Mutating a nanobody against a plasmid stabilization protein

The target is a plasmid stabilization protein from Candidatus Kaiserbacteria.

Target sequence, possibly a single domain: MDRNQKFLKRLSNKEFDAVEHILRKILVRDTSSLDIKKLSSYKDVYRVRIGSIRIIFLDTGNHTEVLEISRRSEKTYKDF

Starting nanobody, numbered sequentially along the chain: QVQLQESGGGLVQAGGSLRLSCAASGTTFSIDGMGWYRQAPGKEREFVAAIFSDGKINYADSVKGRFTISRDNAKNTVYLQMNSLKPEDTAVYYCAVLLVSRELNKFVIYWGQGTQVTVSS

In silico complex, binder last:
Amino acid sequence: MDRNQKFLKRLSNKEFDAVEHILRKILVRDTSSLDIKKLSSYKDVYRVRIGSIRIIFLDTGNHTEVLEISRRSEKTYKDF
Amino acid sequence: QVQLQESGGGLVQAGGSLRLSCAASGTTFSIDGMGWYRQAPGKEREFVAAIFSDGKINYADSVKGRFTISRDNAKNTVYLQMNSLKPEDTAVYYCAVLLVSRELNKFVIYWGQGTQVTVSS
Repeated sequence: MDRNQKFLKRLSNKEFDAVEHILRKILVRDTSSLDIKKLSSYKDVYRVRIGSIRIIFLDTGNHTEVLEISRRSEKTYKDF
Repeated sequence: QVQLQESGGGLVQAGGSLRLSCAASGTTFSIDGMGWYRQAPGKEREFVAAIFSDGKINYADSVKGRFTISRDNAKNTVYLQMNSLKPEDTAVYYCAVLLVSRELNKFVIYWGQGTQVTVSS
């Protein structure tokens, strides 16, 4: 039950498609239009943003893997 | 464990043709995209062609009109038909696949070991 259809709703179809679109751009080396930043604390780890979605991914040149997908809230961003 | 099996490389005269194949196995993930890259001695790896599950295709400018990418979804296999080959096409050709899982929200790209293509003048 807890591993079933409920996990499919954590990322909407539109959000999933947006992440997939970014990965397609990475595959074809069309990354100049992407908001990509290297995370200096880690080797070969990058962040890319699309709308409210943040993607953390590993890219070693021979292996690319999404490590984390998260949503960014303006309310959470200001909570101090 | 994902396995990529590349084949079809070899030695060919300039103006000739080769057909590369790459079969993916060892995954239950959907294969959204499949592509080809190449690396000549002393050069960086460059993009050649990719084909996606929705039928979209991309080619590098250097191969447009000479190379044709296609896929067989039943066999999880991508092909690269290379016509009108030139000595500058000489390289190791690498297969890559974009794997996705909607259930797990997972996205990964795997790369093959490469197959040598040598075009003699």

All structures and binding effects described here are computed predictions, not laboratory measurements.

The first variant, Arg102Ile, is expected to be a weaker binder than the starting nanobody, which remains the parent, meaning the best design so far. In the binder's CDR3 loop, Arg102 hydrogen-bonds to target Asn13, forms a salt bridge with Asp17 and rests against Phe16. Isoleucine keeps only the Phe16 contact, so the missing polar interactions may explain the drop.

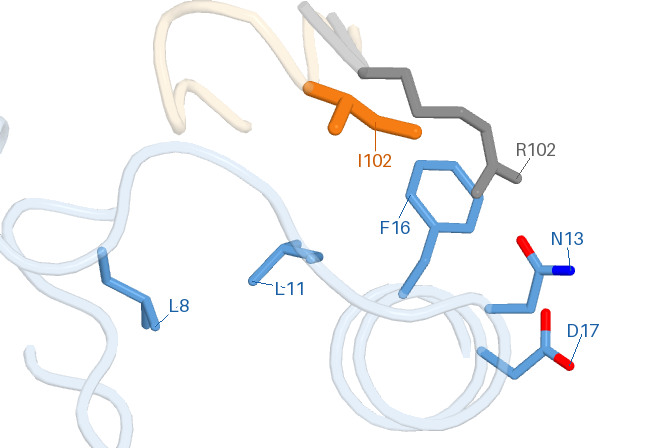
Arg102Ile near target Asn13, Phe16 and Asp17, with the old side chain gray, the new one orange and target residues blue. In every panel, a dashed line is a polar contact in that particular model; the text counts only contacts that most of the models share.

Val100Ile, also in CDR3, gives a weaker predicted binder. The longer side chain still meets target Phe16 and now reaches Glu20, but its neighbors' contacts shift. Binder Arg102 and Asn105 find new partners, while Arg102 loses its salt bridge and Phe107 leaves target Glu20 and Ile69. The trade appears unfavorable in this loop.

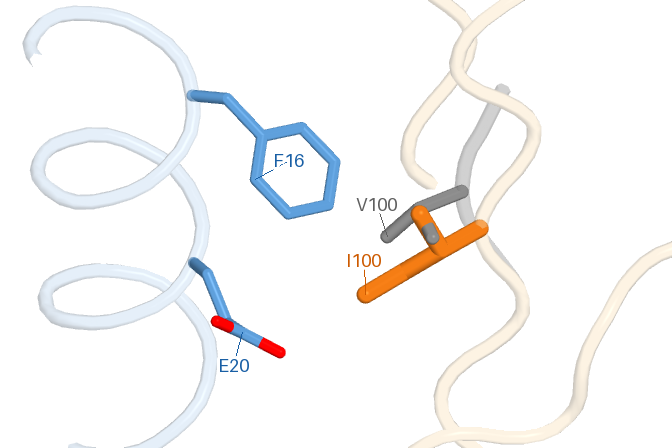
Val100Ile beside target Phe16 and Glu20.

With Val108Asp, expected binding is about the same, and the parent stays. Valine lies against target Glu65, so aspartate brings two negative charges together. The backbone hydrogen bond between binder Phe107 and target Val66 also disappears. Both changes look costly, and the contacts do not explain why they are tolerated.

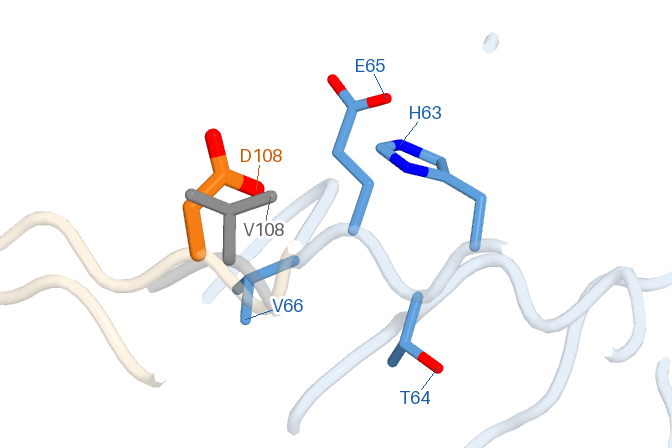
Val108Asp alongside target His63, Thr64, Glu65 and Val66.

Phe52Tyr/Asp54Trp/Asn105Tyr is expected to be a much weaker binder. In the parent's CDR2, Phe52 covers target Arg24, Leu27 and Val28, and Asp54 pairs with that arginine. Binder Asn105 touches target Leu11. The variant cannot be placed reliably on the target, though losing a salt bridge while enlarging three side chains is a plausible cause.

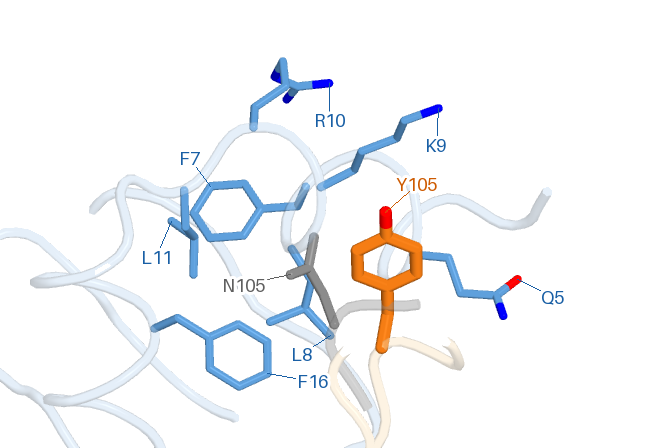
Asn105Tyr among target Phe7, Leu8, Lys9 and Leu11.

For Asp32Arg/Leu98Trp/Arg102His, the prediction is a far weaker binder. Position 32 in CDR1 exchanges a salt bridge to target Arg24 for one to Glu20. Binder Trp98 adds target Glu20 and Leu27 to the leucine's contacts with Leu23 and Arg24, while framework Tyr37 stops resting on Leu27. Binder His102 lacks the arginine's polar links. Crowding by tryptophan may contribute, but no single mutation can be blamed.

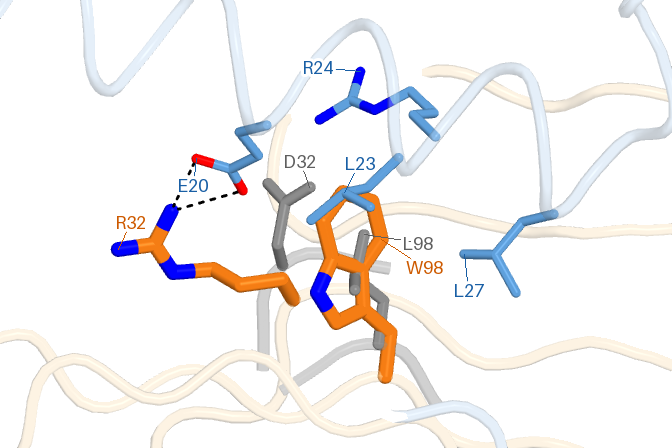
Leu98Trp and Asp32Arg with target Glu20, Leu23, Arg24 and Leu27.

Combining Gly33Asp/Phe52Tyr/Tyr110Pro yields a much weaker expected binder, with no dependable bound structure. In the parent, Gly33 grazes target Leu27 and Tyr110 leans on target His63. A charge beside the leucine, a hydroxyl on the ring at 52 or a proline constraining the CDR3 backbone could each interfere.

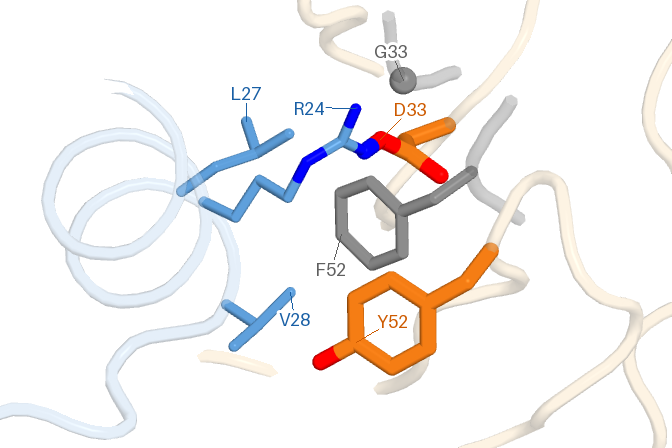
Phe52Tyr and Gly33Asp near target Arg24, Leu27 and Val28.

Arg102Ile/Lys106Arg/Tyr110Thr is expected to be a stronger binder and becomes the parent. Binder Lys106 has no steady partner, whereas Arg106 forms a salt bridge with target Glu65. Thr110 gives up the tyrosine's contact with target His63, and neighboring Ile109 gains target Leu23 and Ile26. Since Arg102Ile is unfavorable alone, the benefit probably involves one or both of its companions.

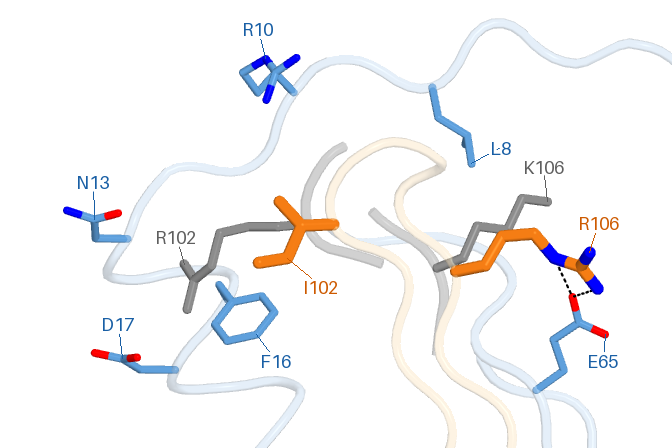
Arg102Ile and Lys106Arg with target Asn13, Phe16, Asp17 and Glu65.

Adding Gly33Arg/Phe52Leu/Leu104Phe to this parent makes a far weaker predicted binder. Binder Gly33 and Leu104 only brush target Leu27 and Leu8, respectively, and both grow larger while position 52 loses its aromatic ring. The variant's placement is uncertain, but an arginine at 33 might be cramped or repelled by target Arg24.

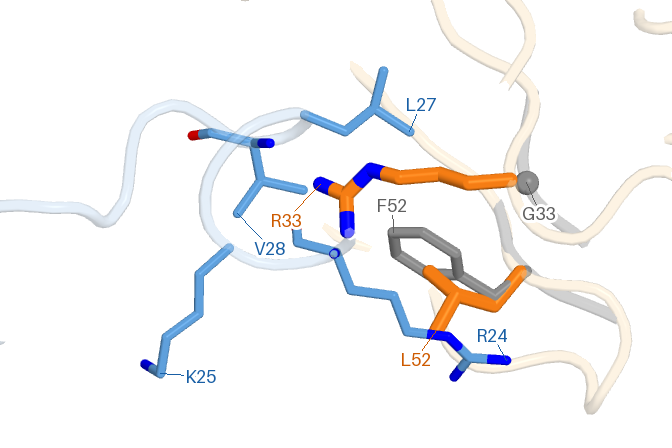
Gly33Arg and Phe52Leu overlaid on the parent's pose, near target Arg24, Lys25, Leu27 and Val28.

Ala96Val, at the base of CDR3, produces a stronger expected binder and is carried forward. Alanine scarcely reaches target Leu27, while valine packs against it. The two extra methyl groups probably fill a small hydrophobic gap, enough to outweigh a new approach between the positive charges of binder Arg45 and target Arg29.

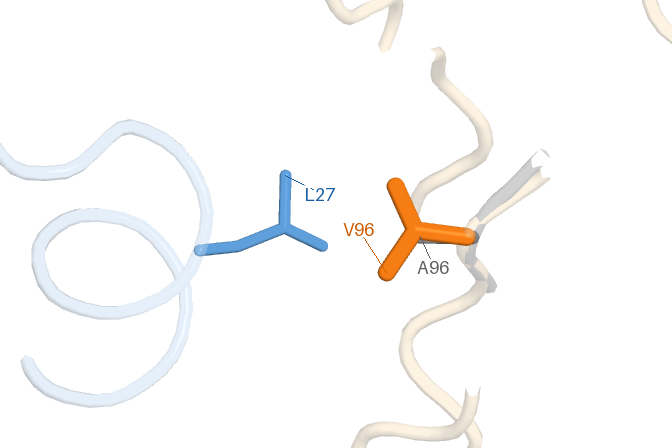
Ala96Val next to target Leu27.

The variant Phe52Trp/Ile102Tyr/Phe107Glu is expected to bind more weakly than the new parent. Trp52 keeps the same target partners, and Tyr102 adds hydrogen bonds to target Arg10 and Asp17. Glu107, however, loses target Val66 and Ile69, including the backbone bond to Val66, and sits close to the like charge of Glu20. Putting an acid into this largely hydrophobic site is a likely cost.

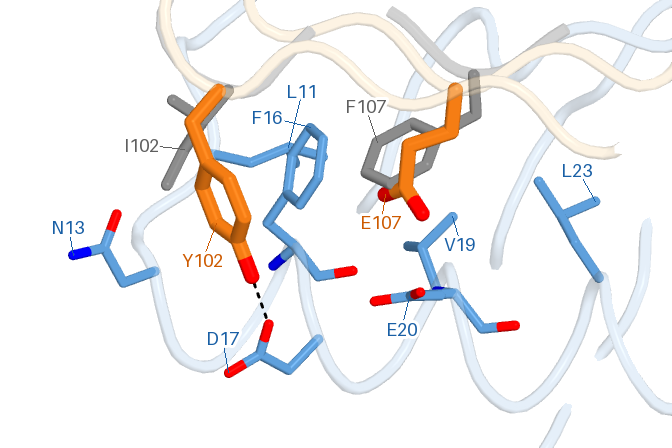
Phe107Glu and Ile102Tyr with target Asn13, Phe16, Asp17, Glu20 and Leu23.

From Asn58Asp/Val100Ile/Phe107Ile comes a stronger predicted binder, which takes over as parent. Ile107 retains target Leu23 and Val66, along with the backbone bond, and reaches Leu8 instead of Phe16 and Val19. Nearby, binder Ile102 gains target Lys9, and binder Asn105 hydrogen-bonds to the backbone of target Phe7. Ile100 stays on target Phe16, while Asp58 largely withdraws from target Val28. Val100Ile is unfavorable alone in the starting design, so either the altered loop accommodates it or the other mutations outweigh it.

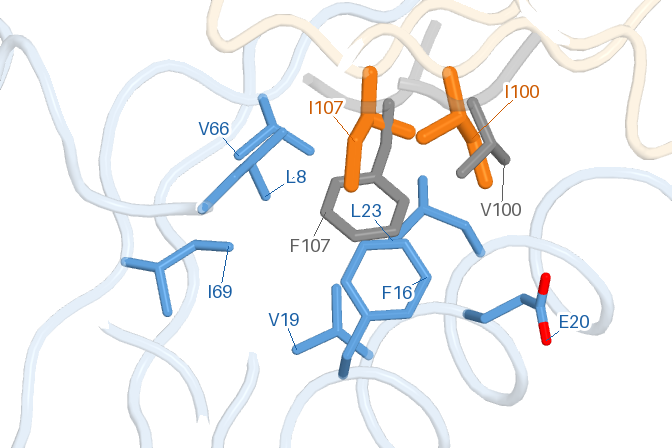
Phe107Ile and Val100Ile among target Leu8, Phe16, Leu23 and Val66.

Phe52Ser/Asn105Thr/Ile109Pro is expected to be a much weaker binder, and its bound arrangement is unresolved. The parent's Asn105 hydrogen-bonds to the backbone of target Gln5, Phe7 and Leu8. Its Ile109 contacts target Ile26 and Leu27 and pairs backbone to backbone with Thr64. Proline has no amide hydrogen for strand pairing, and serine cannot cover the surface that phenylalanine does, so several anchors may fail together.

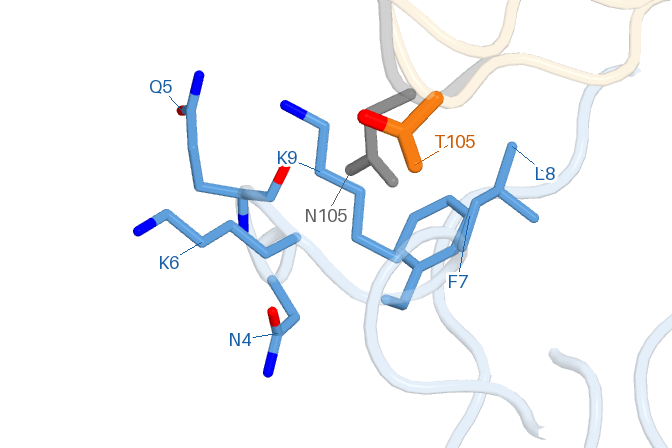
Asn105Thr overlaid on the parent's pose, beside target Gln5, Lys6, Phe7 and Leu8.

With Asp54Glu/Ile107Thr/Ile109Tyr, the nanobody is predicted to be a far weaker binder. Glu54 preserves the salt bridge to target Arg24, but Thr107 keeps only target Leu23. Tyr109 finds new contacts yet loses its backbone bond to target Thr64, just as position 107 loses its bond to Val66. This suggests that extra side-chain contacts cannot replace pairing with the target's strand.

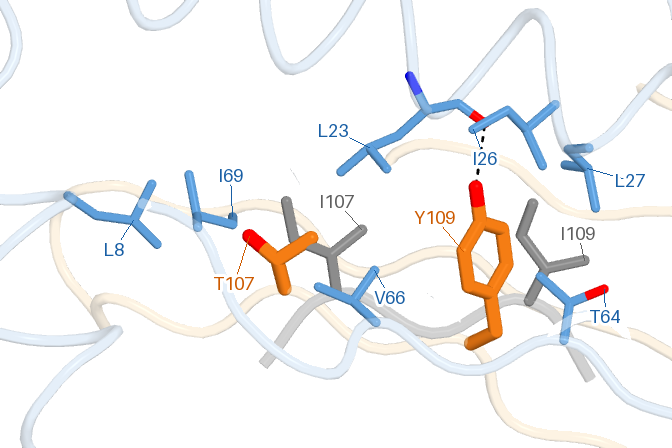
Ile109Tyr and Ile107Thr with target Leu23, Leu27, Thr64 and Val66.

Phe52Trp/Ile107Arg/Ile109Gln makes a much weaker expected binder, with no trustworthy structure from which to read contacts. Besides enlarging the ring at 52, it replaces the isoleucines facing target Leu8, Leu23, Ile26, Leu27 and Val66. Charged arginine and polar glutamine are probably poor partners for that oily surface.

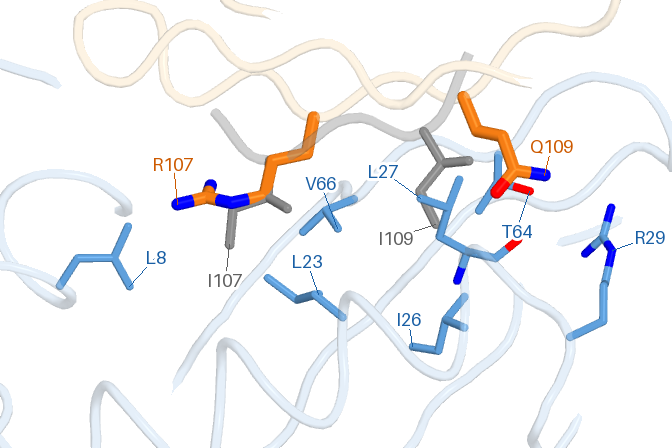
Ile107Arg and Ile109Gln near target Leu8, Leu23, Ile26, Leu27 and Val66.

Leu98Phe is expected to be a far weaker binder. The parent's leucine sits against Leu23 and Arg24 on the target helix, and with phenylalanine no clear binding mode emerges. Both side chains are hydrophobic, so shape is the likelier problem: a broad, rigid ring may not fit. The earlier variant containing Leu98Trp is consistent with that reading.

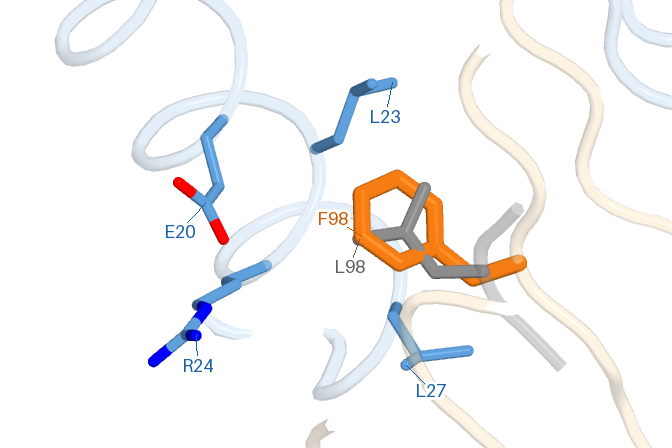
Leu98Phe beside target Glu20, Leu23, Arg24 and Leu27.

Asp32Gln/Lys56Asp/Asp58Ile leaves predicted binding roughly unchanged and is not adopted. Gln32 removes a like-charge pairing with target Glu20 but sacrifices the salt bridge to Arg24. Asp56 removes a positive charge near that same arginine, and Ile58 restores contact with target Val28, while binder Leu98 slips off Arg24. The gains and losses may simply cancel.

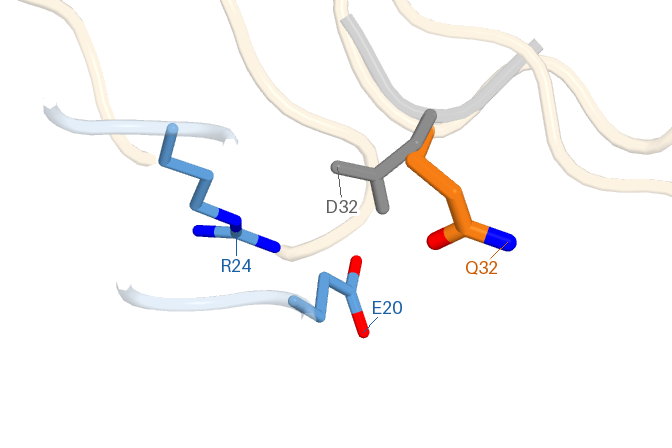
Asp32Gln with target Glu20 and Arg24.

For Asp32Leu/Ala50Pro/Thr110Ile, a much weaker binder is expected, and the modelled complex is unreliable. Leucine cannot reproduce Asp32's salt bridge to target Arg24, though the previous variant tolerates that loss. Binder Ala50 only skims target Leu27 and Val28, as Thr110 does target Asn62 and His63. The old contacts therefore explain little, and proline may instead distort the strand leading into CDR2.

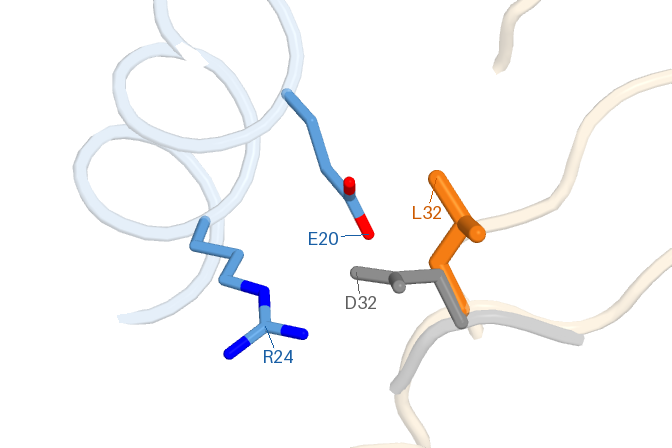
Asp32Leu near target Glu20 and Arg24.

Phe52Arg/Asp58Glu/Arg106Tyr is predicted to be a far weaker binder, without a well-defined position on the target. Arg52 would put a positive charge where phenylalanine covers target Arg24, Leu27 and Val28, and Tyr106 cannot keep the salt bridge to target Glu65. Either seems more consequential than lengthening binder Asp58, which hardly meets the target.

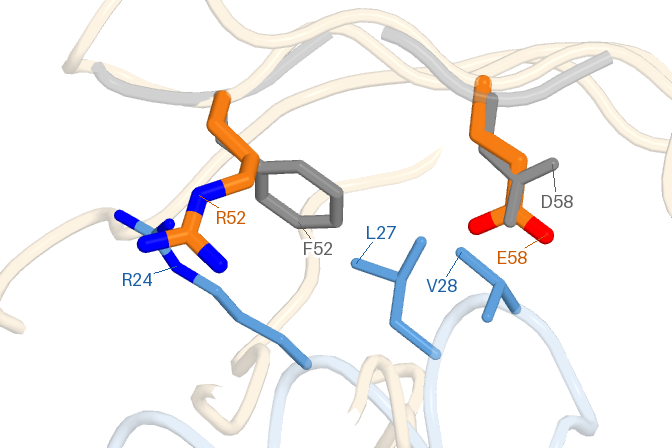
Phe52Arg and Asp58Glu overlaid on the parent's pose, near target Arg24, Leu27 and Val28.

The best design overall carries Asn58Asp/Ala96Val/Val100Ile/Arg102Ile/Lys106Arg/Phe107Ile/Tyr110Thr. It is expected to be a much stronger binder than the starting nanobody, and its interface is predicted with confidence.

Final sequence: QVQLQESGGGLVQAGGSLRLSCAASGTTFSIDGMGWYRQAPGKEREFVAAIFSDGKIDYADSVKGRFTISRDNAKNTVYLQMNSLKPEDTAVYYCVVLLISIELNRIVITWGQGTQVTVSS

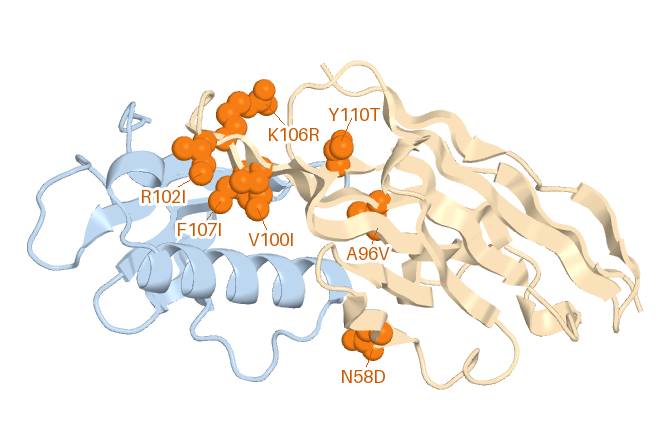
The final complex, with the target pale blue, the binder pale orange and side chains that differ from the start as orange spheres.

The predictions favor a binder that covers the hydrophobic patch around target Leu23, Ile26, Leu27 and Val28 with closely fitting side chains. Binder Phe52, Val96, Leu98, Ile107 and Ile109 do this, with Ile100 and Ile102 on target Phe16. Valine at 96 is the only gain traced to a single mutation. The isoleucines at 107 and 109 also pair through their backbones with target Val66 and Thr64, holding CDR3 along the target's strand.

Around that core, the favored design matches charges, with binder Asp32 and Asp54 facing target Arg24 and binder Arg106 facing target Glu65. Its Asn105 supplies hydrogen bonds to the backbone near the target's N terminus. Binder positions 32, 56, 58 and 108 show some room for change.

The predictions argue against aromatic bulk at 98, polar or charged residues at 107 and 109, and prolines at 50, 109 or 110. Every variant that replaces Phe52 or Ile109 is also expected to be a weaker binder. Apart from Leu98Phe, these warnings come from combined mutations, so they are patterns rather than isolated effects.